# Editing a minibinder against a DUF4864 protein

Target, a DUF4864 domain-containing protein from Roseobacteraceae: MRIKLMAVLMVGALAGPVQAQVTPPPEAPETAVQGIEDVIANQLDALRDRNVDLAFTYASPMIQRLFGGPENFGRMVSQGYPMVWNNASSRFVAQQDLGARILQQVMIQDATGGLHMLEYAMIQVDGAWKTDGVSVLPLPDVGV

Starting minibinder, 66 residues: DDLEEIIEEIIDAVQEIIERKGSPKEISDAVREFVREVVPTEEQRREVRGQIDFALAYLKVVLEEQ

The predicted pose of the binder on its target:
Amino acid sequence: MRIKLMAVLMVGALAGPVQAQVTPPPEAPETAVQGIEDVIANQLDALRDRNVDLAFTYASPMIQRLFGGPENFGRMVSQGYPMVWNNASSRFVAQQDLGARILQQVMIQDATGGLHMLEYAMIQVDGAWKTDGVSVLPLPDVGV
Amino acid sequence: DDLEEIIEEIIDAVQEIIERKGSPKEISDAVREFVREVVPTEEQRREVRGQIDFALAYLKVVLEEQ
């Protein structure tokens, strides 16, 4: 009888002490931060490159339905969020988990050197993070 | 959940108003009233604020281009 157990293969693969030890919560804090920050950074890069088609792909289905296409989205960003349209750099500041959405605060420096605090609403759709809206927040008085 | 339905209603209302060319004030007032009626807490209103701001920014663009 061919009883060569799969145990040999399983033991060899599982015997790696690092994998069993490295623990499991890889999805909790790192995944949320990396996924969200990468999506926002990639969308900002796309907008800086005037690639509104690519930038639109990071928008949630609801946001895509609102604008109907990348052209309208690009017009909204260029006129309503000029600091995003002309972003030069960004820094991720704070994050608040509201359950269905995560709010990510982003400090954006525009091409003129101006600083702006934004709040990105982020949702996960089919395992991918999407931008679901952005608010411009008052900048805290730096001297206060 | 309930917030997803609210956002969909707001998106639909914004699109309908764009098609009918309402004034910016009428649109802004309608959206704020909608949010107050269907979003009972300030925390929930904060959660949808970004979508509302996108919609209002877009309406402003469309109305100015007329």

Binder helix 3 supplied most of the starting interface. Its Phe54 sat among target Ile63, Phe67, Met76 and Tyr81, while Gly50 hydrogen-bonded to the backbone of a target strand at Val134. Binder helix 1 lay against target Met62, Arg65 and Leu66.

All structures and outcomes here were computed, not measured. Each mutant was compared with the baseline, the best design up to that point. Residues belong to the binder unless marked as the target's.

## 1. Gln51Ala

Gln51Ala improved the modelled interface and became the baseline. In helix 3, glutamine had hydrogen-bonded to target Asp132, whereas alanine only grazed target Ile63, Asp132 and Gly133. Glu47 gained a hydrogen bond to the backbone of target Arg101. Relief from crowding may have outweighed the lost bonds.

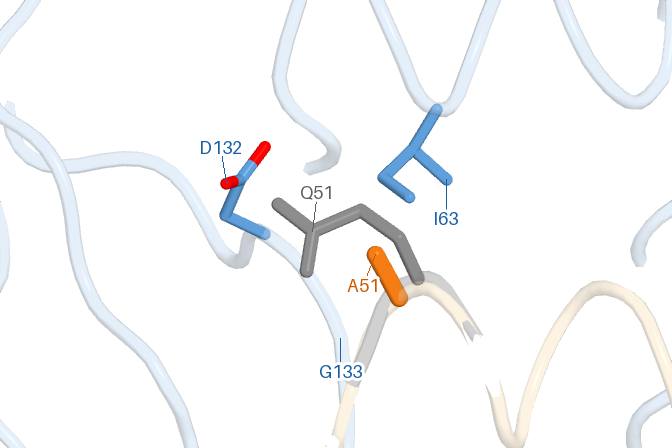
Gln51Ala, with the old side chain gray, the new one orange, and target Ile63, Asp132 and Gly133 blue. Each close-up shows one of several predicted models, with close polar atoms joined by dashes; some don't hold up in repeat predictions, and the text doesn't count them.

## 2. Glu9Asp, Val38Leu, Asp53His

Glu9Asp, Val38Leu and Asp53His together were predicted to be advantageous and were carried forward. Positions 9 and 38 stayed off the interface. Position 53, in helix 3, traded a hydrogen bond to target Ser135 for light contact around it. The binder shifted, bringing Leu3 onto target Met62 and Glu4 into a salt bridge with target Arg65. No single edit could take the credit.

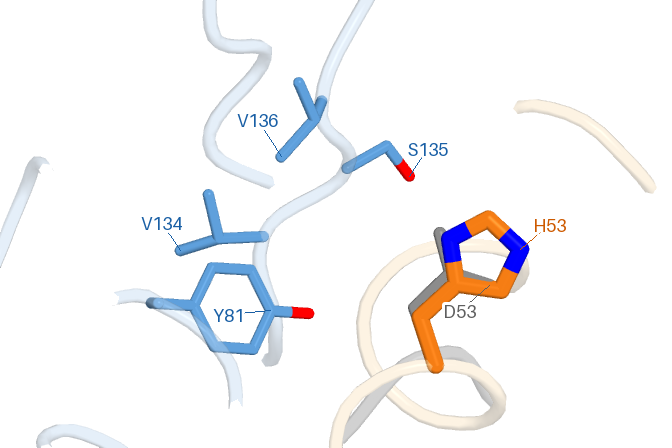
Asp53His beside target Tyr81, Val134 and Ser135.

## 3. Leu3Glu, Glu43Val, Gly50Val

With Leu3Glu, Glu43Val and Gly50Val, the mutant was far less likely to bind, by the model. It could not be placed reliably, so its contacts were unknown. Valine may not have fitted where Gly50 met the target strand, though putting a charge at position 3, beside target Met62, was also suspect.

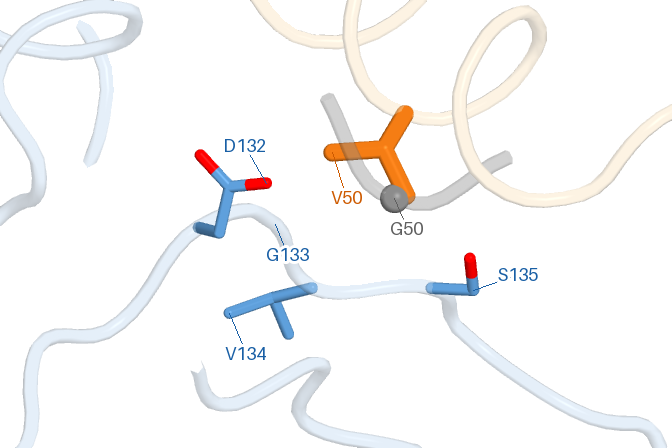
Gly50Val with target Asp132, Gly133, Val134 and Ser135.

## 4. Glu47Gln, Ala57Val, Glu64Asn

The combination of Glu47Gln, Ala57Val and Glu64Asn, all in helix 3, underperformed in silico. Position 47 lost its salt bridge to target Arg101, Val57 reached target Gly80, and position 64 lost a faint contact. Gly50 also lost its backbone bond to target Val134, perhaps because extra bulk at 57 lifted the helix.

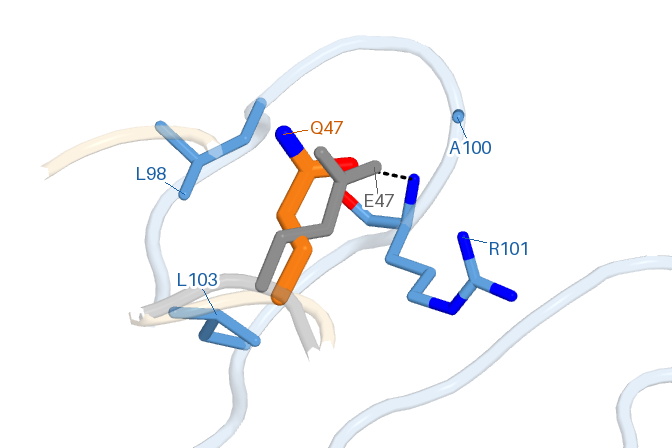
Glu47Gln among target Leu98, Arg101 and Leu103.

## 5. Ile11Val, Glu47Gln

Pairing Ile11Val with Glu47Gln was expected to help, and this mutant became the baseline. Val11, in helix 1, brushed target Ile3. Gln47 gave up the salt bridge but hydrogen-bonded to the backbones of both target Leu98 and Arg101, as an amide can donate where a carboxylate only accepts. Ser28 and Val31 of helix 2 gained packing against Val142 in the target's C-terminal tail. Glu47Gln alone was thus unlikely to explain the previous setback.

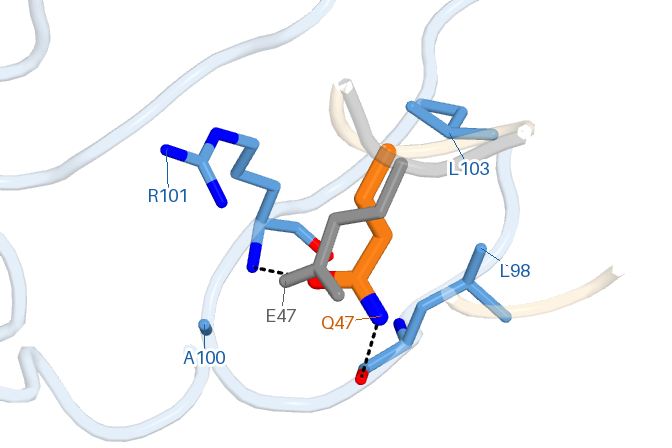
Glu47Gln with target Leu98, Ala100 and Arg101.

## 6. Asp12Tyr, Ile52Met, His53Leu

The modelled interface deteriorated sharply with Asp12Tyr, Ile52Met and His53Leu. In the baseline, Ile52 and His53 both rested against target Val144, and His53 hydrogen-bonded to its backbone and to target Ser135. Met52 lost contact, Leu53 had no polar group for those bonds, and the binder shifted. Position 12 stayed clear of the target.

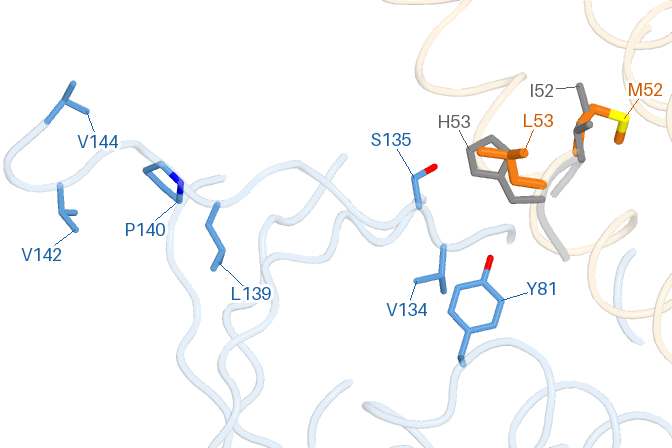
His53Leu and Ile52Met with target Ser135, Pro140 and Val144.

## 7. Gln15His, His53Asp

Gln15His with His53Asp was predicted to be very damaging. His15, in helix 1, gained hydrogen bonds to the backbones of target Arg65 and Leu66. Asp53 kept the bond to target Ser135 but lost target Pro140 and Val144 as the pose changed. The new bonds apparently could not make up for the tail contacts.

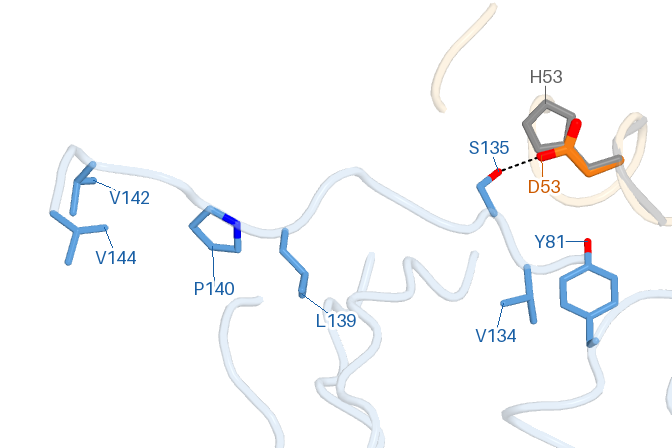
His53Asp with target Ser135, Pro140 and Val144.

## 8. Ile7Ala

On its own, Ile7Ala greatly underperformed in silico. Alanine still touched target Met62, but the binder moved, and its helix 1 neighbours Leu3 and Glu4 lost their hold on that residue. The larger hydrophobic side chain probably set the spacing that allowed all three to engage.

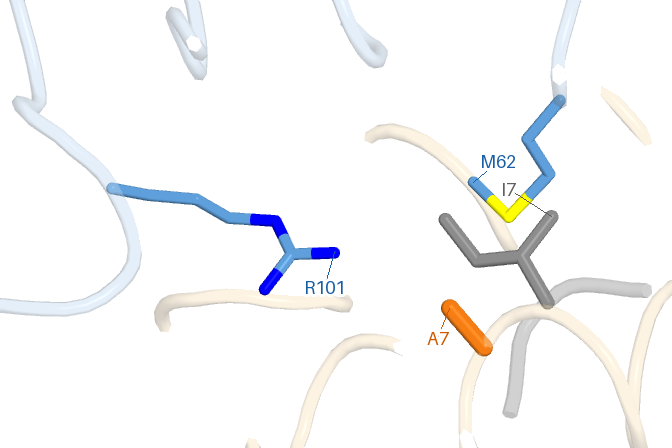
Ile7Ala with target Met62 and Arg101.

## 9. Ala51Val, His53Asp

By the model, Ala51Val plus His53Asp made binding much less likely. Val51 pressed against target Ile63 and Asp132, Asp53 again lost the target's tail, and Leu3 and Glu4 left target Met62. This mutant could not separate the two edits.

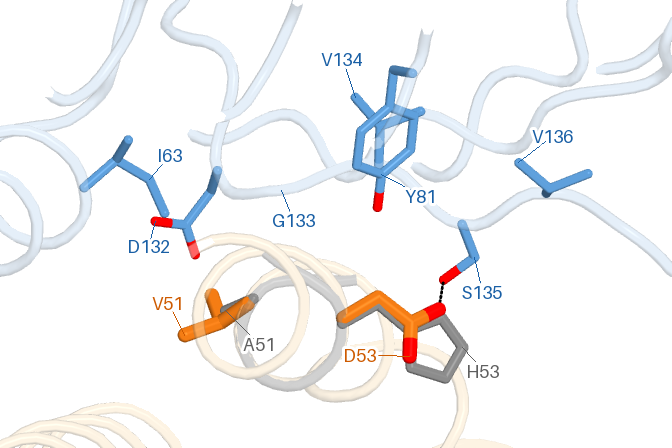
His53Asp and Ala51Val with target Ile63, Asp132 and Ser135.

## 10. Ala51Val

Ala51Val alone was expected to hurt severely. Valine packed against target Ile63 and Asp132, which alanine had only skimmed, and in the shifted pose Glu4 switched its salt bridge from target Arg65 to target Arg101. Since both glutamine and valine fared worse than alanine, this spot seemed to have room for little more than a methyl group.

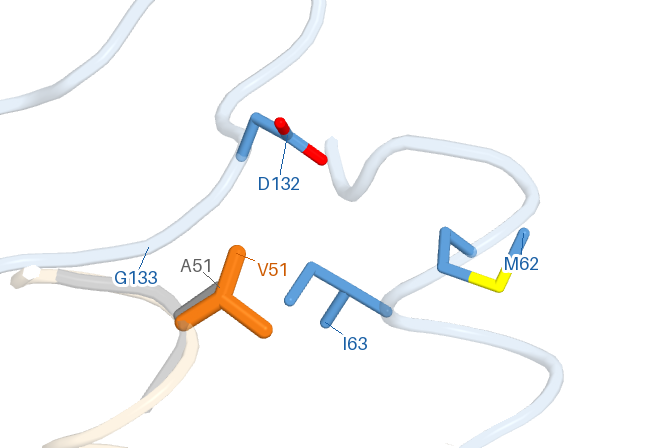
Ala51Val beside target Met62, Ile63 and Asp132.

## 11. Arg32Met, Arg46Tyr

Under Arg32Met and Arg46Tyr, the modelled interface deteriorated greatly. Arg32 in helix 2 had paired with target Asp141, and Arg46 in helix 3 with target Glu119. Met32 made no lasting contact, while Tyr46 kept a hydrogen bond to target Gln96 and packing against target Leu103. Losing positive charge opposite the two acids was a plausible cause.

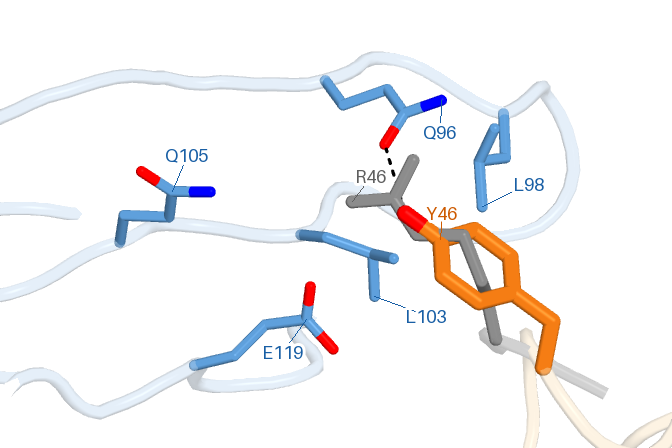
Arg46Tyr among target Gln96, Leu103 and Glu119.

## 12. Glu43Tyr, Ala51Val

The mutant carrying Glu43Tyr and Ala51Val fell far below the baseline in silico. Tyr43, in helix 3, added a hydrogen bond to the backbone of target Leu98, but Val51 met target Asp132 and the binder shifted again. Tyrosine did not rescue the valine edit.

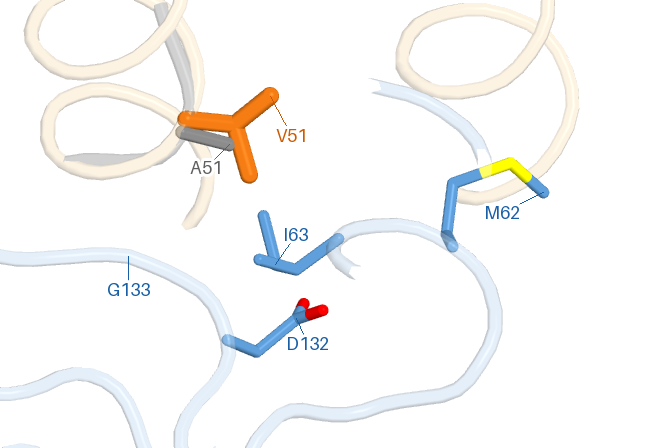
Ala51Val with target Ile63, Asp132 and Gly133.

## 13. His53Asp

By itself, His53Asp was predicted to be highly damaging. Aspartate preserved the bond to target Ser135 but not the contacts with target Pro140 and Val144, and helix 2 let go of target Val142. Histidine's ring, able both to pack and to donate a hydrogen bond, appeared to help hold the target's tail.

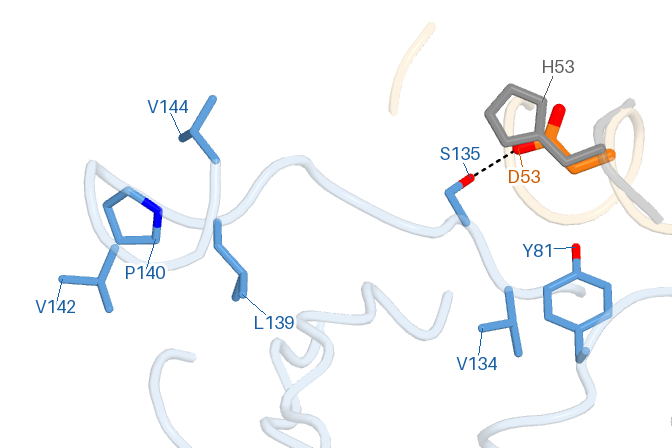
His53Asp with target Ser135, Pro140, Val142 and Val144.

## 14. Glu4Asp, Glu8Ser, Ser28Arg

Glu4Asp, Glu8Ser and Ser28Arg were jointly expected to hurt badly. The shorter Asp4 paired with target Arg101 instead of target Arg65, which now bonded to Ser8. Position 28 and Val31 lost target Val142. Either the altered helix 1 contacts or arginine's bulk near the tail could have driven the shift in pose.

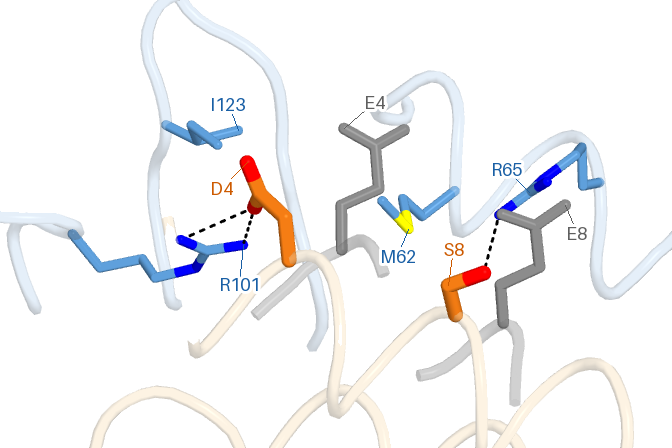
Glu4Asp and Glu8Ser with target Met62, Arg65 and Arg101.

## 15. Arg32Lys, Ala57Glu

Arg32Lys with Ala57Glu left the design less likely to bind, by the model. Although still positive, Lys32 did not keep the salt bridge to target Asp141, and Val31 and Val35 lost the target's tail. Glu57 reached target Gly80 but placed a charge against hydrophobic target Met76. Either edit might have been responsible.

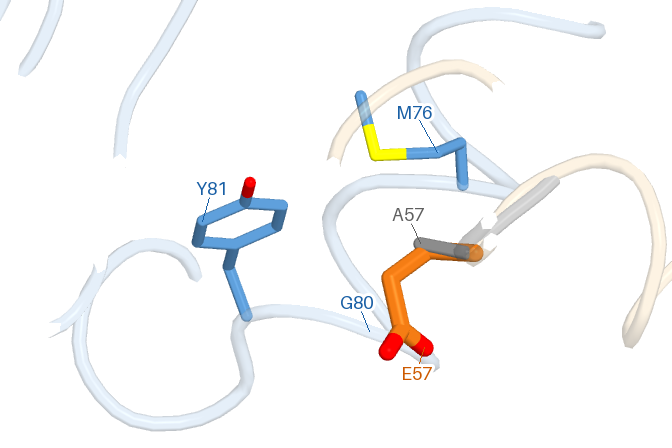
Ala57Glu beside target Met76, Gly80 and Tyr81.

## 16. Glu43Ala, Phe54Leu, Leu56Lys

The set Glu43Ala, Phe54Leu and Leu56Lys underperformed by a wide margin in silico. Leu54 missed target Phe67 and Val134, Lys56 abandoned target Val142, and Ala43 scarcely reached target Leu98. All three thinned the packing along helix 3, so they may have shared the cost.

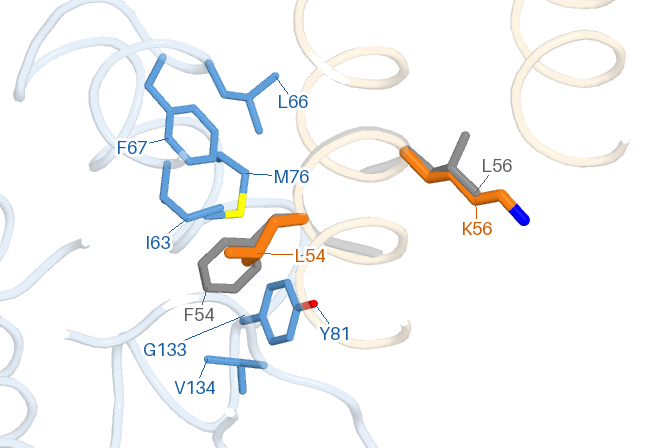
Phe54Leu and Leu56Lys with target Ile63, Phe67, Met76 and Tyr81.

## What the predictions favored

Mutant 5 was the best overall and far outperformed the start in silico. It carried Glu9Asp, Ile11Val, Val38Leu, Glu47Gln, Gln51Ala and Asp53His.

Final sequence: DDLEEIIEDIVDAVQEIIERKGSPKEISDAVREFVRELVPTEEQRRQVRGAIHFALAYLKVVLEEQ

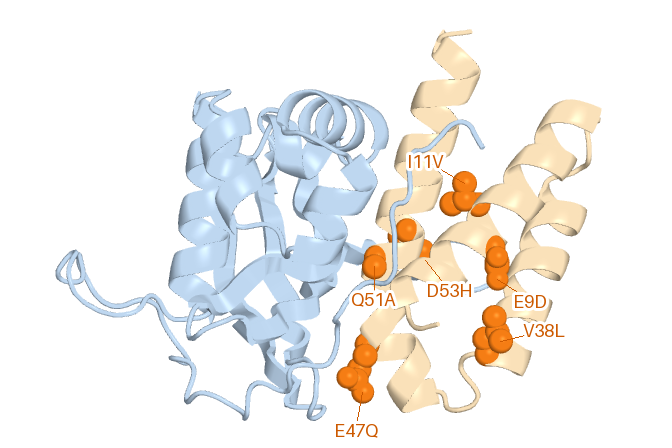
The final complex, with the target pale blue, the binder pale orange and the changed side chains as orange spheres.

Single edits gave the firmest lessons. The predictions favored a small alanine at 51 beside target Asp132, histidine at 53 between target Ser135 and the tail, and a large hydrophobic residue at 7 against target Met62.

Contacts and combined edits suggested the rest: glycine at 50 against the target strand, an aromatic ring at 54 in the hydrophobic pocket, alanine at 57, glutamine at 47, and arginines at 32 and 46 facing target Asp141 and Glu119. Nonpolar Val31, Val35, Ile52 and Leu56 held the target's tail.

The predictions disfavored bulk at 51, aspartate at 53 in the final setting, and changes that pulled Leu3 and Glu4 from target Met62 and Arg65 or released the tail, even when new contacts formed elsewhere.